User: The target is a bacterial cupin: MKKISVLALGETVFTKLDSRTFLPAMEGVGAAPVVGDFTKGAHGTLIRLDAGVRLPLHHYTAPLTGIVISGAVAHPVPGNAKTNDTLGPGDVFSFAKDEPHETNNMSDDEPALFFIFQDSPWVFELD

The starting binder is a nanobody, numbered sequentially along its chain: QVQLVESGGGLVQAGGSLRLSCAASGRTDSILGMGWFRQAPGKERDIVAAIYRSGGSTYYADSVKGRFTISRDNAKNTVYLQMNSLKPEDTAVYYCNAPSPKRPPFFFADSWGQGTQVTVSS

Backbone model:
Amino acid sequence: MKKISVLALGETVFTKLDSRTFLPAMEGVGAAPVVGDFTKGAHGTLIRLDAGVRLPLHHYTAPLTGIVISGAVAHPVPGNAKTNDTLGPGDVFSFAKDEPHETNNMSDDEPALFFIFQDSPWVFELD
Amino acid sequence: QVQLVESGGGLVQAGGSLRLSCAASGRTDSILGMGWFRQAPGKERDIVAAIYRSGGSTYYADSVKGRFTISRDNAKNTVYLQMNSLKPEDTAVYYCNAPSPKRPPFFFADSWGQGTQVTVSS
């Protein structure tokens, strides 16, 4: 990848959402780098889910924290009813390493956008 | 595993066209999609286009939108990249890959072809 990150450490730089390129992560899922390189190490990355997207059970290979920017998202963890709630802008979620969960855009009409942070590469596997 | 073989590269003048093929063999039932990347000398490998197996949705890099078209023939486990209106900056080795459930994103896919050279002269 030519440049995966749009923010350089130690520089004052502002960028607009509409300048983001969302790279294909999975069908219906785009990933736009913000800081760091999500293929190599610590990163902050915007994730876009197309309307109506339902992702099968998957897990991250490292802990992950995220915050919803727009839209409505749910991340059900099997056996944990508290995780069935729909999250909206400003709501935060986190996953332990290897925690199986779904990820669903709860709107059939609008994309959902959330920011994720990890101190390791963004690697996930389908279960 | 899956084996991938690219073909169709060559030398072409600017404005010309080429069609690349990526044929997959082996355990192709687990492939989530197929993608094309390119690597120019001294540069990192960049995604060019991708097509997903299920719904057939596609991705194109901004630099190729409107000029390149990705398509598939599921019966042959083959993906094509039609490249029109070629420019010297399209010169690169073109690689295909095939993500799977253990590495779903195209950037982390384990299965890559050996590459096919495309050279666009001015």

Model: All structures and changes in binding here are predicted rather than measured.

User: Imagine a binder mutant with P104L, P105F and F108L, all in CDR3. How does its predicted affinity compare?

Model: Binder P104 rests against target M26, F124 and L126, P105 against target A25 and F124, and F108 against target T39, W122 and V123. Predicted affinity is far lower, so the starting design stays. L104 shifts off target L126, F105 makes a backbone hydrogen bond with target A25, and L108 has no lasting partner. Lost packing may be responsible, though no change is isolated.

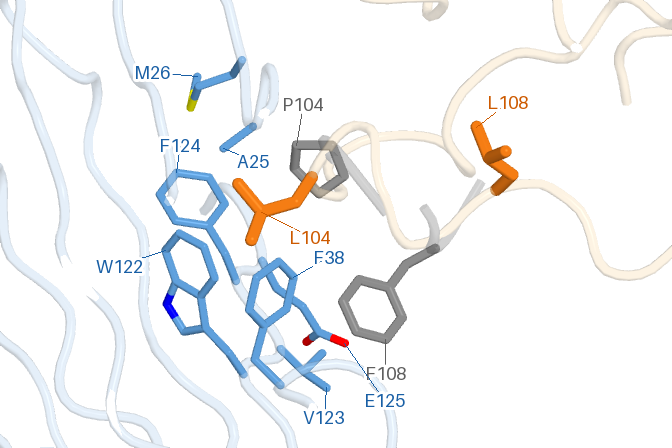
P104L and F108L, with old side chains gray and new ones orange, near target M26, W122 and F124 in blue. In every panel, a dashed line is a polar contact in that particular model; the text follows the consensus of the predictions, so the two can differ.

User: Is the mutant with P105N alone predicted to bind more poorly, or not?

Model: The proline touches target A25 and F124. The mutant is predicted to bind more strongly and becomes the best design so far. Asparagine keeps both contacts, while binder R103 gains target V123 and other loop contacts loosen. Removing the rigid proline may let CDR3 settle differently.

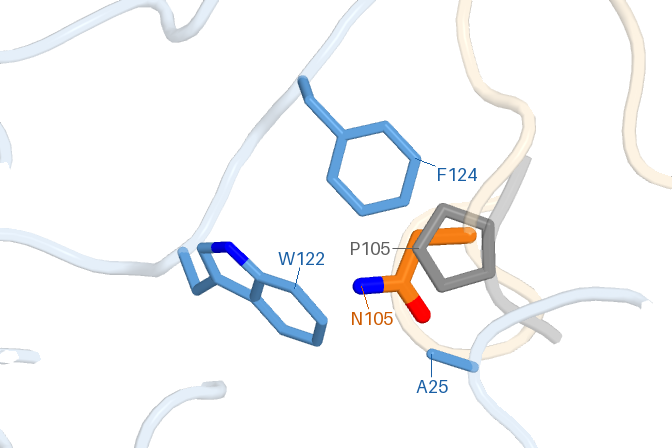
P105N beside target A25, W122 and F124.

User: Is adding Y52W in CDR2 harmful or helpful?

Model: Binder Y52 lies against target M26 and E27. The change is predicted to be neither, and is left out. Tryptophan also reaches target P24, but the larger ring apparently brings no net benefit.

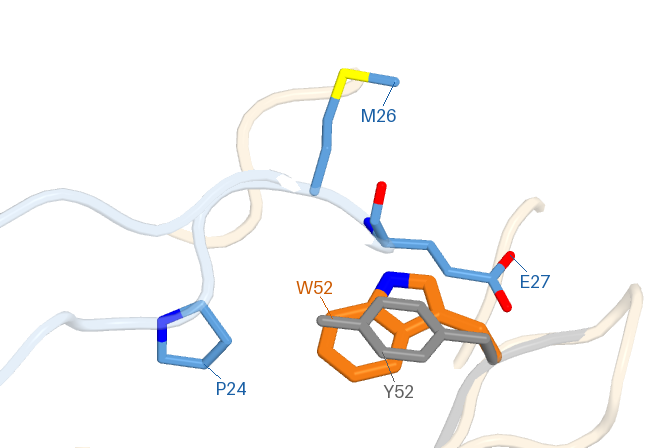
Y52W beside target P24, M26 and E27.

User: Do Y52F and F106L together weaken or strengthen the modelled grip?

Model: Binder Y52 touches target M26 and E27, and F106 in CDR3 shares a backbone hydrogen bond with target A25. The pair strengthens the predicted grip and is kept. Both new side chains reach target P24, and L106 leans on target A25 while preserving the bond. They may fit this nonpolar patch better, though neither can be credited alone.

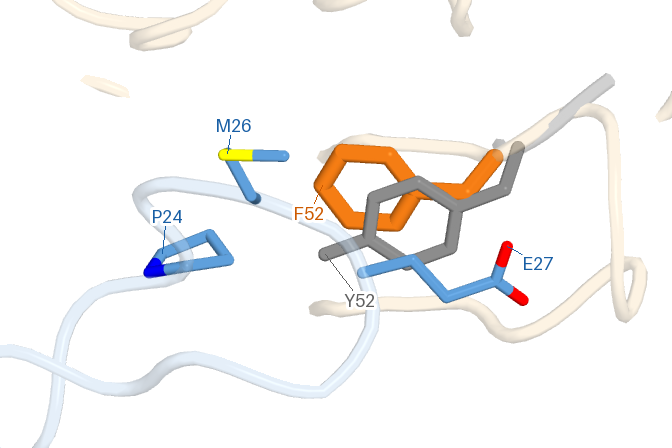
Y52F beside target P24, M26 and E27.

User: Imagine adding F52W, G55S and F108Q. How does computed affinity compare with the best design so far?

Model: Binder F52 touches target P24, M26 and E27, the G55 backbone in CDR2 bonds to target E27, and F108 contacts target F38, T39 and P121 through V123. Predicted affinity is higher, and all three carry forward. W52 adds target A25, and S55 adds a side-chain hydrogen bond to target E27. Q108 keeps target V123 and bonds to the target's F124 backbone. Together these gains may outweigh the lost aromatic packing.

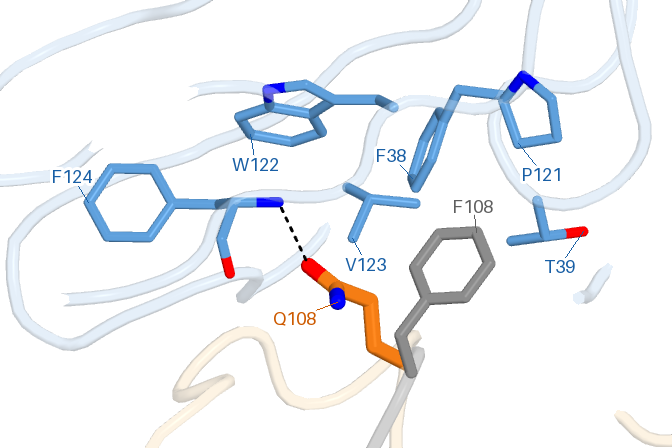
F108Q among target F38, W122, V123 and F124.

User: Is a mutant with S54D, R103K and Q108Y expected to bind more poorly, or not?

Model: Binder S54 in CDR2 grazes target E27, R103 touches target V123 and forms a salt bridge with target E125, and Q108 holds target V123 and F124. Predicted binding is poorer, so the changes are dropped. D54 puts negative charge near target E27, K103 keeps the bridge but loses target V123, and Y108 moves to target F38, T39 and W122. Charge repulsion is one plausible contributor.

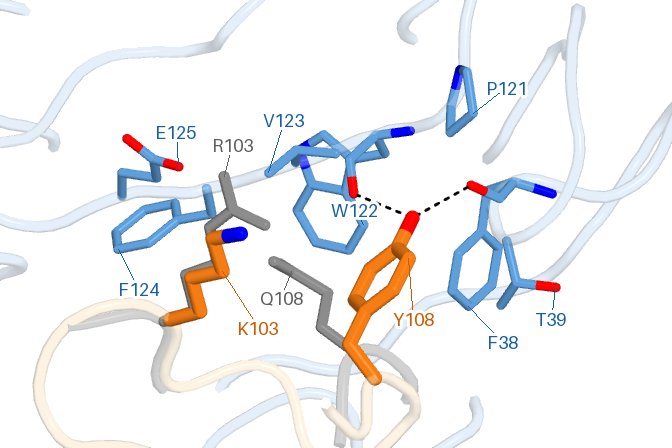
Q108Y and R103K near target F38, W122, V123 and E125.

User: Is S57N in CDR2 harmful or helpful?

Model: Binder S57 now has no stable target contact. The prediction shows little difference, so serine stays. Asparagine finds no partner either, which probably explains the tolerance.

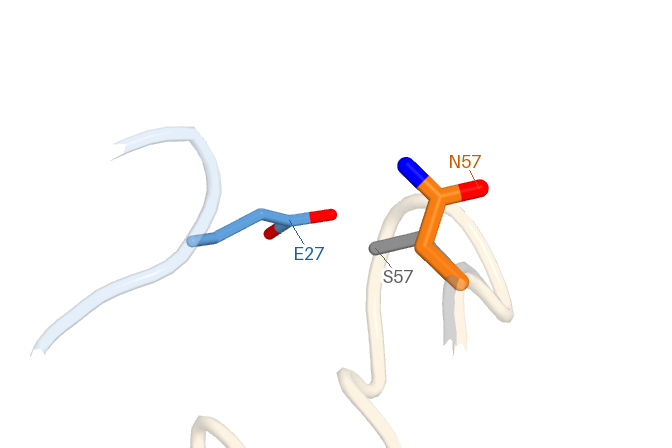
S57N with target E27.

User: Does S55T weaken or strengthen the predicted grip?

Model: Binder S55 bonds to target E27 through both backbone and side chain. The modelled grip is essentially unchanged, and serine remains. Threonine also carries a hydroxyl and keeps both bonds, while its extra packing against that glutamate seems to add little.

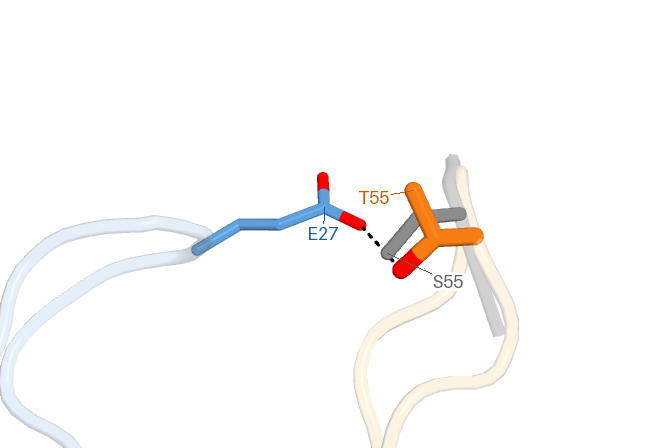
S55T beside target E27.

User: Imagine F107W with Q108H in CDR3. How does modelled affinity compare?

Model: Binder F107 nestles against target L23, P24, A25 and F38, while Q108 touches target V123 and bonds to target F124. Predicted affinity is lower, so neither is kept. W107 trades packing on target P24 and A25 for target T39 and a bond to the target's P24 backbone. H108 bonds to target W122 instead of F124. The bulkier rings may seat this end of the loop less well.

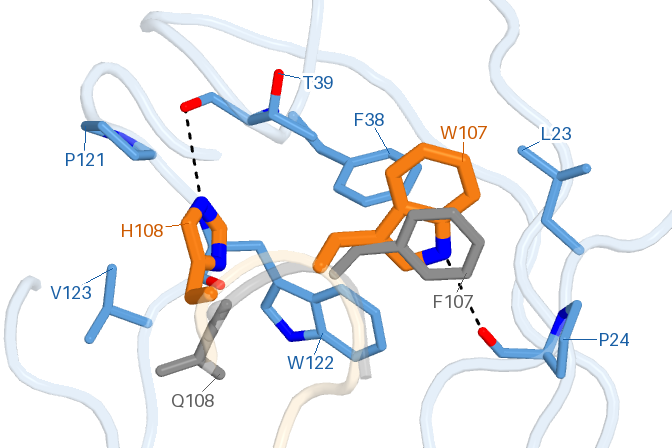
F107W and Q108H near target L23, P24, F38 and W122.

User: Is the mutant with R103H and L106I predicted to bind more poorly, or not?

Model: Binder R103 engages target V123 and E125, and the L106 backbone bonds to target A25. The mutant is expected to bind more poorly and is set aside. I106 preserves the bond, but H103 loses steady contact. Histidine is shorter and mostly uncharged, making the lost salt bridge a likely cause, though isoleucine may contribute.

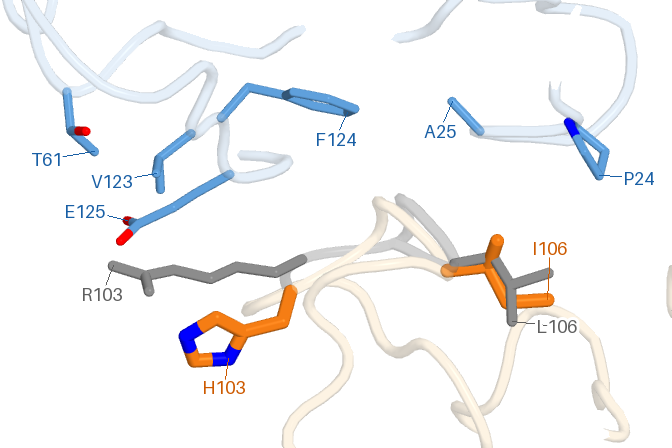
L106I and R103H near target A25, V123 and E125.

User: Is S54E with Q108V harmful or helpful?

Model: Binder S54 only brushes target E27, while Q108 meets target V123 and the F124 backbone. The pair is predicted to be harmful and is discarded. E54 still hardly reaches target E27, and V108 has no stable contact. Valine is short and has no side-chain hydrogen bonding, which may explain the loss, although the added acid could also matter.

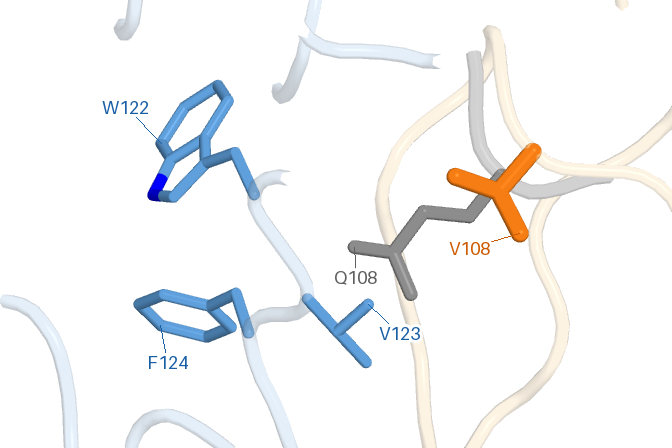
Q108V near target W122, V123 and F124.

User: Does P104D weaken or strengthen the modelled grip?

Model: Binder P104 sits against target M26, F124 and L126. The change greatly weakens the predicted grip, so proline stays. Aspartate only skims those residues, probably because burying a charge among nonpolar side chains is costly.

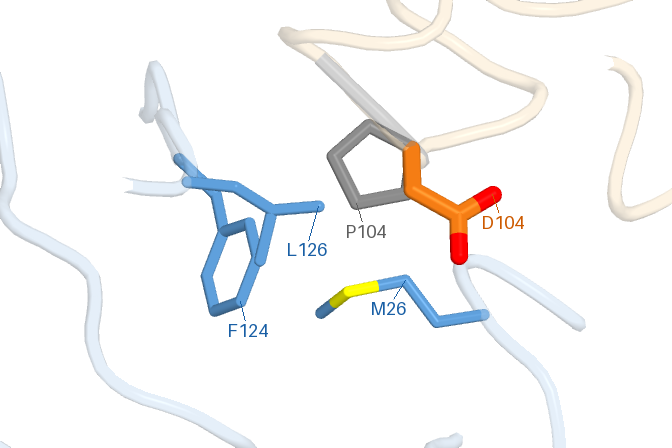
P104D beside target M26, F124 and L126.

User: Imagine P104I instead. How does computed affinity compare with the best design so far?

Model: Proline covers the same three target residues. Predicted affinity is comparable, and proline is retained. Isoleucine preserves all three contacts, suggesting that nonpolar packing matters more here than the proline ring itself.

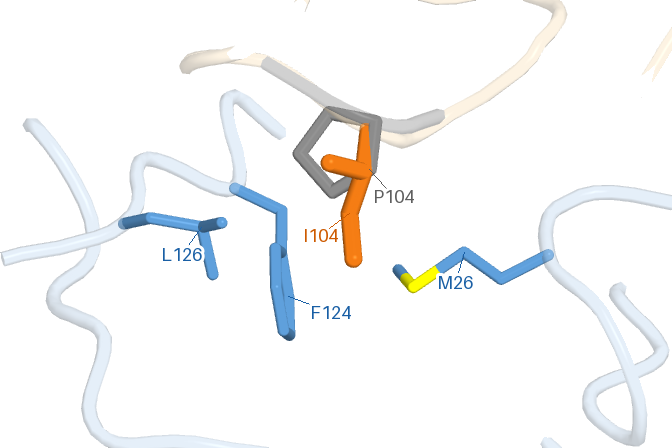
P104I beside target M26, F124 and L126.

User: Is the mutant with W52Y and N105F expected to bind more poorly, or not?

Model: Binder W52 spans target P24 through E27, and N105 touches target A25. Computed binding is poorer, so both changes are dropped. Y52 loses target A25 but bonds to the target's P24 backbone, while F105 adds target M26, W122 and F124. These contacts do not readily explain the decline.

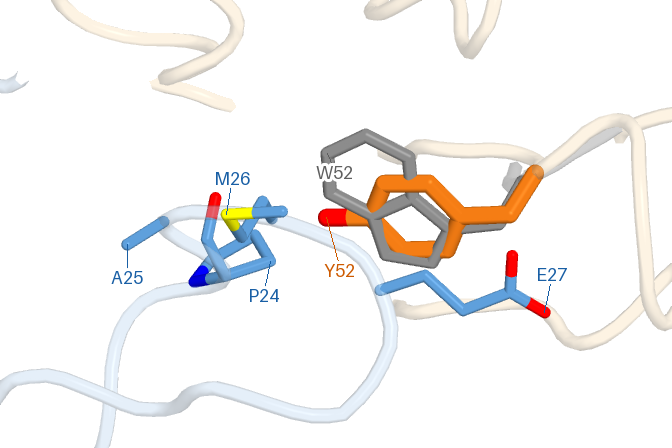
W52Y beside target P24, A25, M26 and E27.

User: Is P101K with K102R in CDR3 harmful or helpful?

Model: Binder P101 grazes target L126, while K102 lies against target E125 and shares a backbone hydrogen bond with target L126. The pair is predicted to be harmful and is not kept. K101 rests on target L126, but R102 makes only glancing contact, and binder Q108 switches its bond from target F124 to W122. The loop may shift out of its favored alignment.

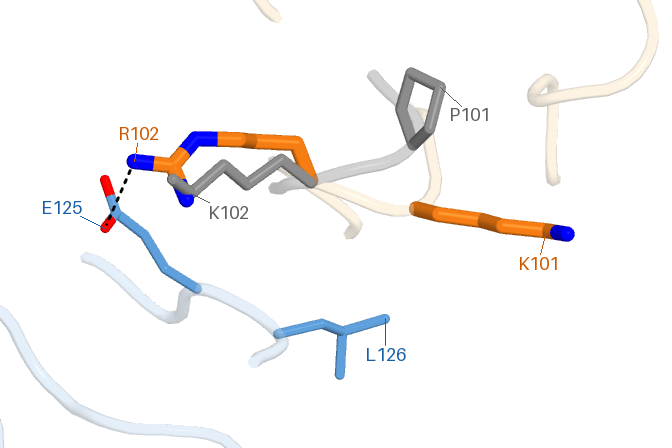
K102R and P101K near target E125 and L126.

User: Does S55R weaken or strengthen the modelled grip?

Model: Binder S55 hydrogen-bonds to target E27. The predicted grip is about the same, so serine stays. Arginine keeps the backbone bond and lies against the glutamate without forming a salt bridge. Binder S57 gains a bond to it, perhaps compensating for the lost hydroxyl.

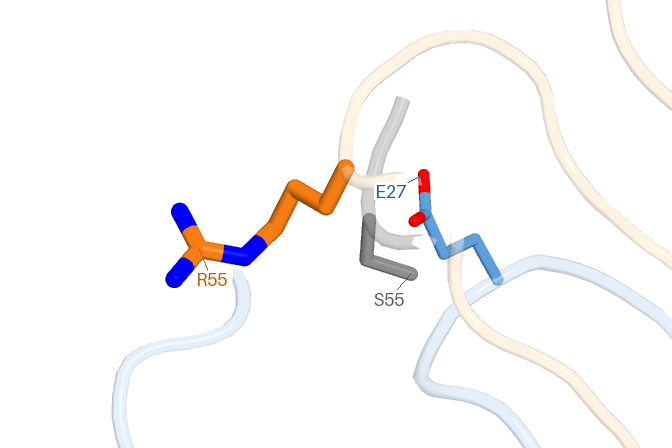
S55R beside target E27.

User: Which design is best overall?

Model: It carries Y52W, G55S, P105N, F106L and F108Q, and is predicted to bind far better than the start, with a confidently modelled interface.

Its sequence is: QVQLVESGGGLVQAGGSLRLSCAASGRTDSILGMGWFRQAPGKERDIVAAIWRSSGSTYYADSVKGRFTISRDNAKNTVYLQMNSLKPEDTAVYYCNAPSPKRPNLFQADSWGQGTQVTVSS

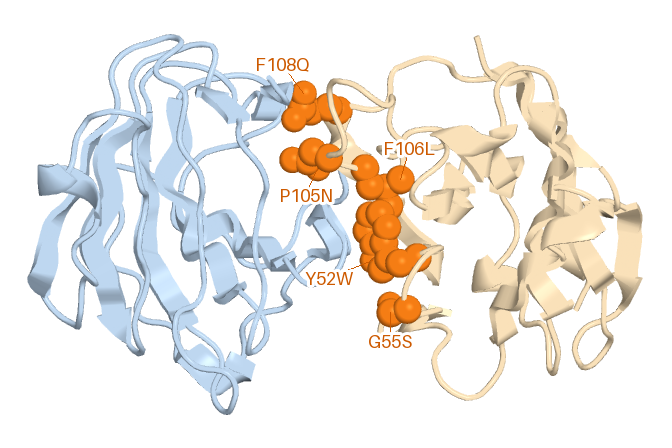
The final complex, with the target pale blue, the binder pale orange and side chains that differ from the start as orange spheres.

User: What does this target want from a binder?

Model: The predictions favor a CDR3 that spans target L23 through M26 and V123 through L126. Binder position 104 suits nonpolar proline or isoleucine, and 105 prefers asparagine to proline, the only gain traced to a single change. Binder K102 and L106 supply backbone bonds, R103 a salt bridge to target E125, F107 aromatic packing, and Q108 an amide reaching the target's F124 backbone, although support for these comes from combined changes.

In CDR2, the predictions favor an aromatic residue at 52 over target P24 through E27. Position 55 bonds to target E27 and accepts serine, threonine or arginine, while 57 tolerates asparagine.

They argue most clearly against aspartate at binder 104. More tentatively, they disfavor acids at 54, histidine at 103, phenylalanine at 105, tryptophan at 107, replacing Q108, and changing P101 and K102 together.